The target is a winged helix-turn-helix transcriptional regulator from Bacillota.

Target sequence: MENTTAVLKAVADDTRMKIVKLLLQYNYCVGALARRLELTEAAVSQHIKVLREAGLLVGEKRGHFMHYDVDREQLRTLASELEKLAEIKKEECKPQDEACTKKKENTHHRDCKCHKS

Starting minibinder sequence: SYEIVRRRIIEKIEKNHPEFLPALLEVISEIVNSLEEKLGGKEISEPQLEYIVMETTEETFDKTYESKLKGMTDAELERIMNDITRVAVKQLQ

Folding the sequences together gives this model.
């Protein structure tokens, strides 16, 4: 899923992960985030842009001010996709499809063992 | 004191946003008065302090926009809010 990859790339940064954690806990503006992270407001705004373009942050205008919130469903979707990867089952080779004939169980091949039935 | 907070905010605005200072003088006083009412005598964590200062500033800007701040862009308001928040939190810690 292309959106899942975009979200993962966006949080694969120490600073952006900290921003996400802070916004999950508190309703911070850009200035507060910059102060807390010891970054410039410009740098924080760039990080927010990356997170927003990935769909992980949602901006809402309240009056004249932008407020950012973490899309928790995007986080849940990312977690679900990662869990699916961990659940992928290793498949047996089908000997008649590609003439894969190996004795299994006694080899040190850990990736894939083709086995003729 | 909150009069020191007010003075430090005015100094910051005069340095960084001098063209807006005349429009902001009464707005800054309103912000500081609201902060004193909300915070007076309470022990408040730094994250809560930052939130209260930010929210109070935003509320006051929105309330006074049409009468005192009309013509300022949202980007200008945000930059000024960030400066006010930084100064006020530093003084009130």
């Amino acid at each position: 899923m292309e959106n899942t990859t975009a979200v993962l790339k966006a949080v694969a940064d120490d600073t952006r992960m900290k921003i996400v954690k802070l916004l999950l806990q508190y309703n911070y503006c850009v200035g507060a985030l910059a102060r807390r992270l010891e970054l410039t407001e410009a740098a924080v705004s760039q990080h927010i842009k990356v997170l927003r373009e990935a769909g992980l942050l949602v901006g809402e205008k309240r009056g004249h001010f932008m407020h950012y919130d973490v899309d928790r469903e995007q986080l849940r979707t990312l977690a679900s996709e990662l869990e699916k990867l961990a659940e992928i089952k290793k498949e047996e080779c089908k000997p008649q499809d590609e003439a894969c004939t190996k004795k299994k169980e006694n080899t040190h091949h850990r990736d894939c063992k083709c086995h003729k039935s | 004191s909150y009069e020191i907070v007010r003075r430090r905010i005015i100094e910051k605005i005069e340095k960084n946003h001098p063209e807006f200072l005349p429009a902001l003088l009464e707005v800054i006083s309103e912000i500081v008065n609201s902060l004193e009412e909300k915070l007076g005598g309470k022990e408040i964590s730094e994250p809560q302090l930052e939130y209260i200062v930010m929210e109070t500033t935003e509320e006051t800007f929105d309330k006074t926009y049409e009468s005192k701040l009309k013509g300022m862009t949202d980007a200008e308001l945000e930059r000024i809010m960030n400066d006010i928040t930084r100064v006020a939190v530093k003084q009130l810690q």

Nothing here is measured: every structure and every effect on binding is a computed prediction.

Round 1. Is the binder variant Asn82Arg predicted to bind worse than the starting design?

Prediction: Yes, far worse. In helix 4, Asn82 hydrogen-bonds to the target's Glu41 and Gly31 backbone. With arginine, no reliable complex emerges. Its charge should suit Glu41, so its bulk may be the problem. The start remains the working design.

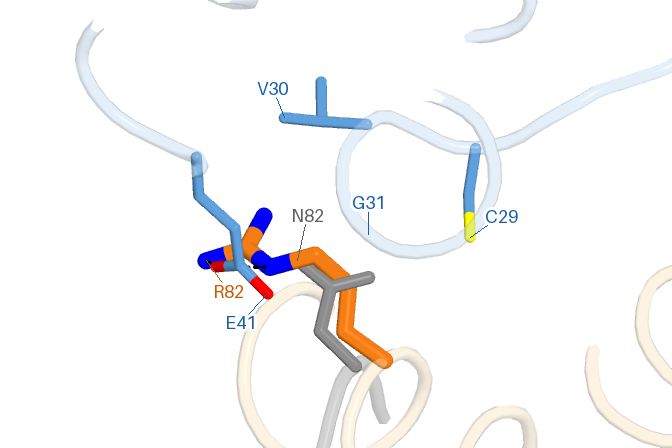
Asn82Arg, with the old side chain gray, the new one orange, and target residues including Gly31 and Glu41 blue. The close-ups each come from a single predicted structure, whose polar contacts are dashed; the text counts only contacts that most of the models share.

Round 2. Should Gln93Leu go into the working design?

Prediction: It is optional, as modelled binding seems unaffected. This binder loop position only grazes the target's Arg35 with either side chain, so added hydrophobicity probably has little to work on. Gln93 stays.

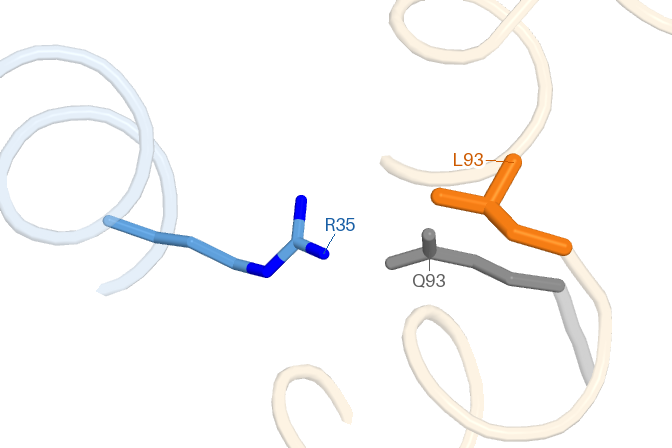
Gln93Leu beside target Arg35.

Round 3. Would Asn82Glu be a gain or a loss for predicted binding?

Prediction: Neither one. Glutamate still rests against target Gly31, but gives up asparagine's hydrogen bonds and brings a like charge near target Glu41. New packing elsewhere, including binder Glu78 against target Phe65, may compensate. Asn82 is retained, though its hydrogen bonds appear dispensable.

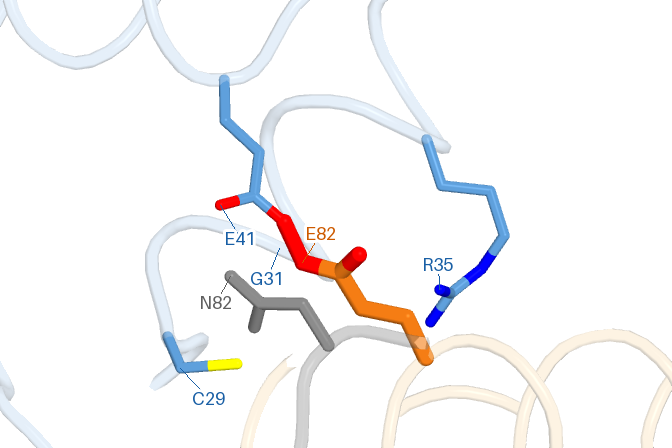
Asn82Glu with target Cys29, Gly31, Arg35 and Glu41.

Round 4. Do Met54Ser, Asp74Lys and Glu78Trp together cost any predicted binding?

Prediction: Yes, a great deal, and the binder can no longer be placed with confidence. Originally, Met54 lies against target Tyr28 and Cys29, Asp74 forms a salt bridge with target Lys61, and Glu78 skims the target. Lost packing, repulsion between lysines or tryptophan's bulk could each contribute. None is kept.

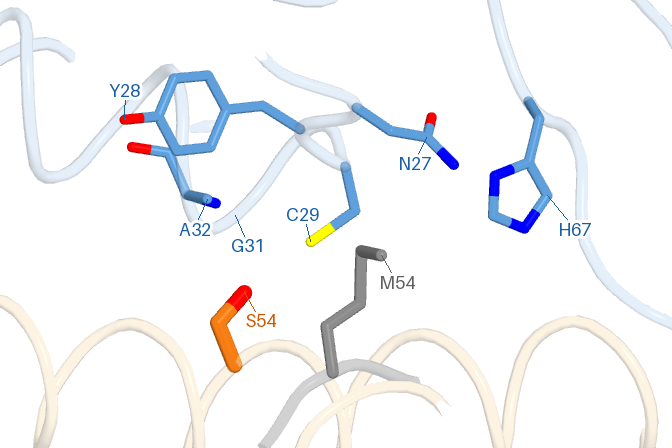
Met54Ser, laid onto the earlier pose, near target Asn27, Tyr28 and Cys29.

Round 5. Is the Leu77Glu variant better, worse or a tie?

Prediction: A tie. Like leucine, glutamate at this helix 4 position lies against target His64 and Phe65, and it adds a hydrogen bond to His64. Binder Tyr51 also gains contacts, while binder Asp74 loses its bonds to target Lys61 and His64, so the changes may cancel. Leu77 stays.

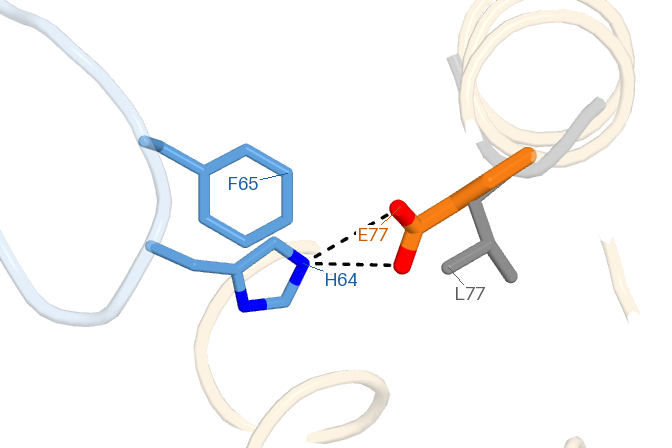
Leu77Glu near target His64 and Phe65, with the old binder laid onto the new pose.

Round 6. What happens to predicted binding with Phe61Ser?

Prediction: It falls sharply. Phe61, in helix 3, presses against the target's Phe65, and the serine variant has no dependable bound structure. A small polar side chain probably cannot cover that aromatic ring. Phe61 is retained.

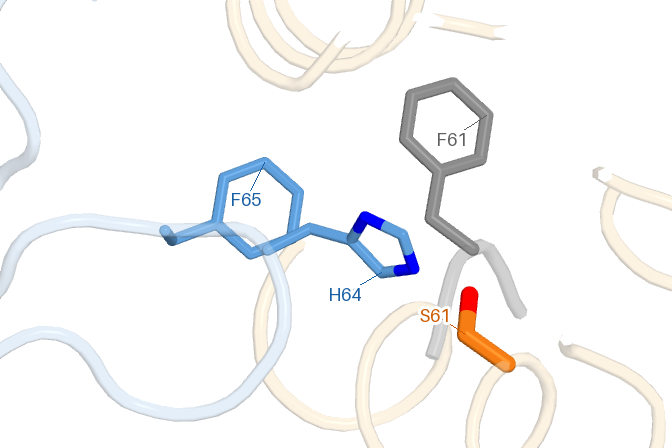
Phe61Ser beside target His64 and Phe65.

Round 7. Is Pro47Gln expected to bind worse than the working design?

Prediction: No, they are comparable. In helix 3, glutamine preserves proline's contact with target Tyr26 and also reaches target Arg36, without evident benefit. Pro47 stays.

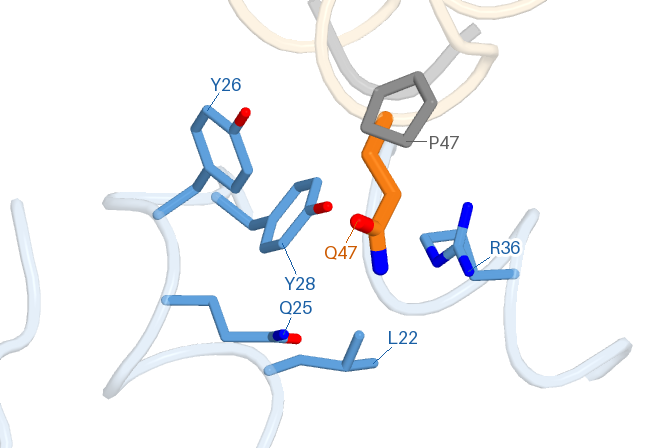
Pro47Gln near target Tyr26, Tyr28 and Arg36.

Round 8. Should Glu58Leu, Asp74Glu and Met81Trp be adopted together?

Prediction: No, they seem to undermine modelled binding severely, leaving no credible complex. Leucine cannot make Glu58's hydrogen bond to target His67, glutamate lengthens the side chain paired with target Lys61, and tryptophan may crowd Met81's place against target Cys29 and Phe65. Their effects cannot be separated, and all are dropped.

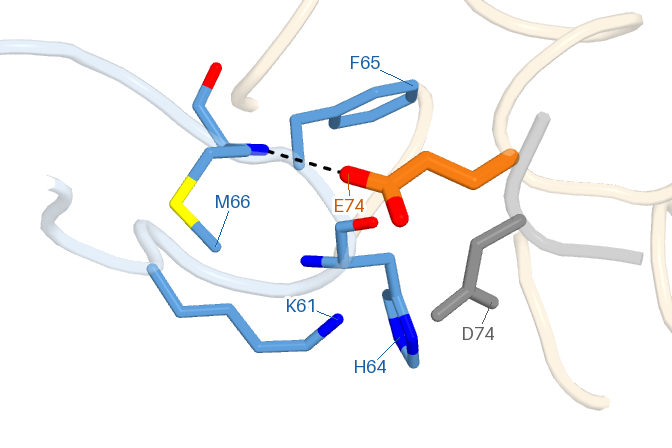
Asp74Glu with target Lys61, His64, Phe65 and Met66.

Round 9. Would Glu58Asn be a gain or a loss for computed binding?

Prediction: A large loss. From helix 3, Glu58 lies against target Phe65 and hydrogen-bonds to target His67. With asparagine, the binder's placement becomes uncertain, perhaps because this side chain is shorter, uncharged, or both. Glu58 stays.

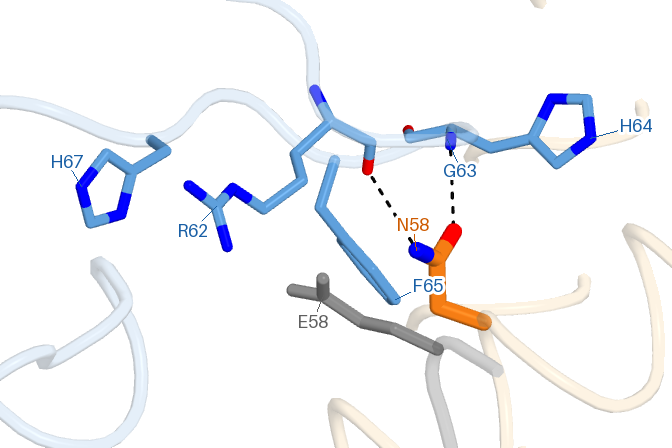
Glu58Asn near target Arg62, Phe65 and His67.

Round 10. Does Pro47Glu cost anything in predicted binding?

Prediction: No, binding is expected to hold. Glutamate maintains the contact with target Tyr26 and adds a salt bridge to target Arg36. Since glutamine also ties, reaching Arg36 from here seems to offer little. The working design is unchanged.

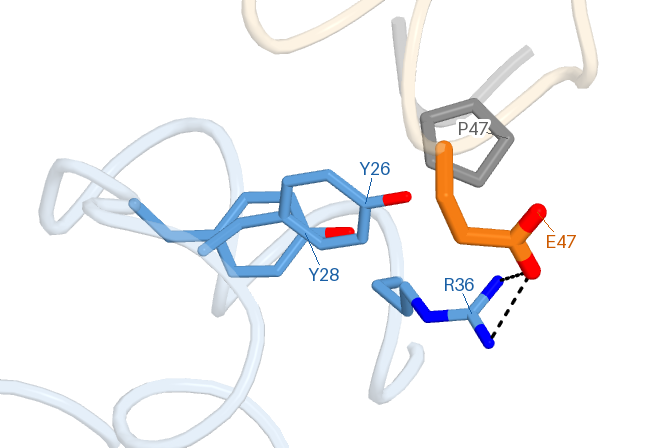
Pro47Glu with target Tyr26, Tyr28 and Arg36.

Round 11. Does Gln93Ile rate as better, worse or a tie?

Prediction: A tie. Glutamine brushes target Arg35, whereas isoleucine makes no lasting contact. As with leucine, the binder's last residue appears to matter little, and Gln93 remains.

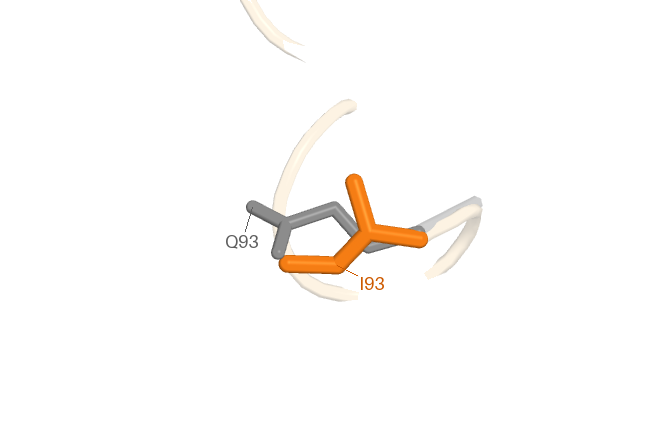
Gln93Ile, with the old binder laid onto the new pose and no target residue close enough to draw.

Round 12. If Met54Gln is introduced, what happens to predicted binding?

Prediction: It rises greatly. In helix 3, glutamine preserves methionine's packing against target Tyr28 and Cys29 and adds hydrogen bonds to the backbone of target Asn27 and Cys29. Similar length with an amide tip probably lets it fill the same space while satisfying backbone polar groups. Binder Glu55 also gains a salt bridge to target Arg62. Met54Gln enters the working design.

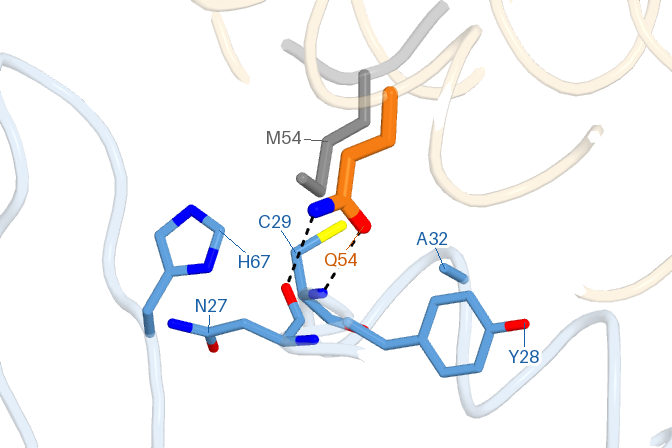
Met54Gln near target Asn27, Tyr28 and Cys29.

Round 13. Is a variant with Glu50Lys, Glu58Leu and Glu78Lys predicted to bind worse than the new working design?

Prediction: Yes, far worse, with no convincing bound arrangement. The mutations remove Glu50's salt bridge to target Arg35 and Glu58's hydrogen bond to target His67, while Glu78 has only a glancing contact to lose. Lys50 may also repel target Arg35 and Arg36, but no single cause is isolated. All are discarded.

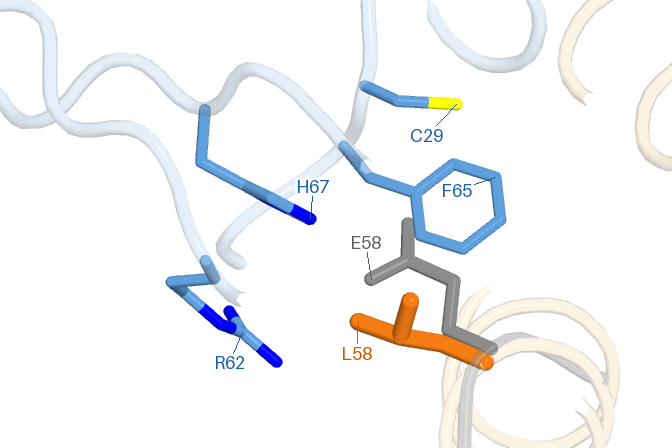
Glu58Leu, laid onto the earlier pose, near target Arg62, Phe65 and His67.

Round 14. Should Glu58Asp go into the working design?

Prediction: No, it seems to weaken modelled binding drastically, and no trustworthy complex forms. Aspartate keeps the charge but is a carbon shorter. Together with the asparagine result, this suggests that glutamate's reach toward target Phe65 and His67 matters. Glu58 stays.

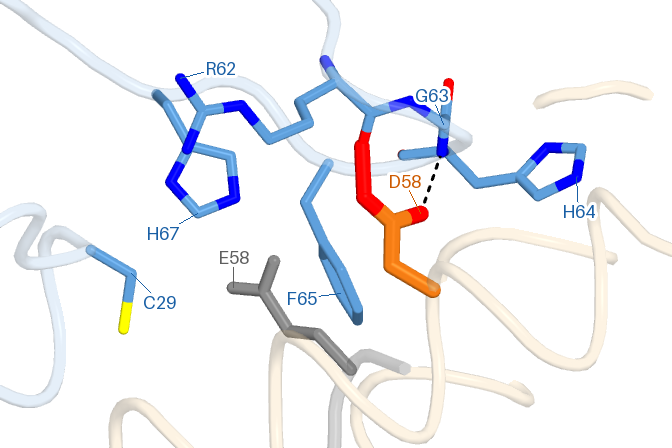
Glu58Asp near target Arg62, Phe65 and His67.

Round 15. Would Met81Lys be a gain or a loss for predicted binding?

Prediction: A gain. In helix 4, lysine loses methionine's contact with target Cys29 but still lies against target Phe65, presumably through its hydrocarbon stem. Hydrogen bonds appear from binder Asp62 to the target's His64 backbone and from binder Thr85 to target Arg35. Lysine's own contacts do not explain the gain, which may be indirect. Met81Lys is carried forward.

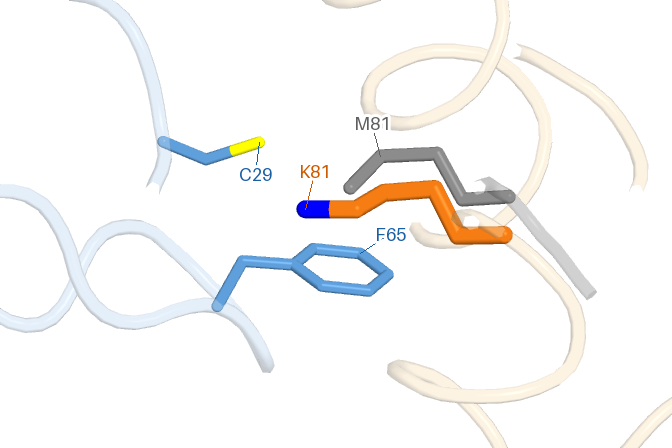
Met81Lys beside target Cys29 and Phe65.

Round 16. Do Gln48Leu, Phe61Leu and Thr85Met together cost any predicted binding?

Prediction: No, binding is expected to improve. In helix 3, Leu48 settles against target Tyr26, which glutamine only grazes, and Leu61 maintains the contact with target Phe65. In helix 4, Met85 trades threonine's hydrogen bond to target Arg35 for packing against target Cys29 and Ala32. Broader hydrophobic contact may be responsible, though no single mutation can take the credit. All three are kept.

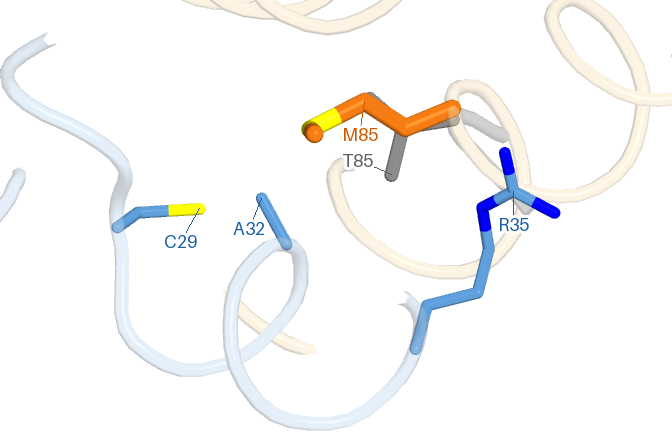
Thr85Met with target Cys29, Ala32 and Arg35.

The best design overall carries Gln48Leu, Met54Gln, Phe61Leu, Met81Lys and Thr85Met, and is predicted to bind far better than the start.

Final sequence: SYEIVRRRIIEKIEKNHPEFLPALLEVISEIVNSLEEKLGGKEISEPLLEYIVQETTEETLDKTYESKLKGMTDAELERIKNDIMRVAVKQLQ

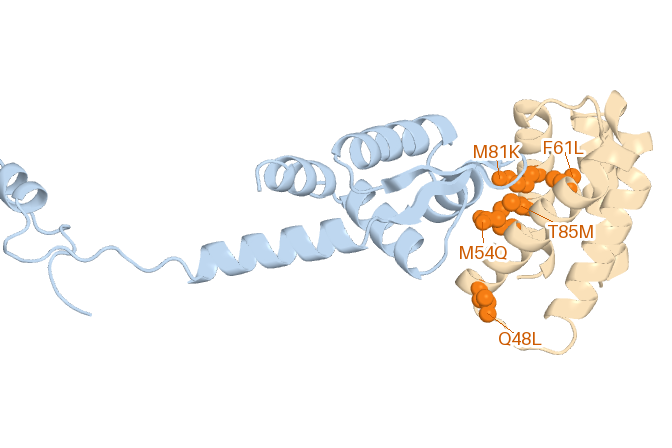
The final complex, with the target pale blue, the binder pale orange and side chains that differ from the start as orange spheres.

The predictions favor a binder whose helices 3 and 4 combine hydrophobic packing with well-placed polar groups. The clearest preferences are glutamine at binder position 54, bonding to the target's Asn27 and Cys29 backbone, and glutamate at 58, reaching target His67. Around target Phe65, they favor a hydrophobic residue such as leucine or phenylalanine at binder position 61 and lysine at 81. Binder Leu48 and Met85 extend the packing, though they are supported only jointly with Leu61. Acidic binder residues at 50, 55 and 74 pair with target Arg35, Arg62 and Lys61, respectively.

On the binder, the predictions disfavor a shorter side chain at 58, serine at 61 and arginine at 82. Lysine at 50 or 74 is suspect, but is tested only in combinations. The substitutions tried at 47, 77 and 93 make little predicted difference, even when they add a hydrogen bond or salt bridge.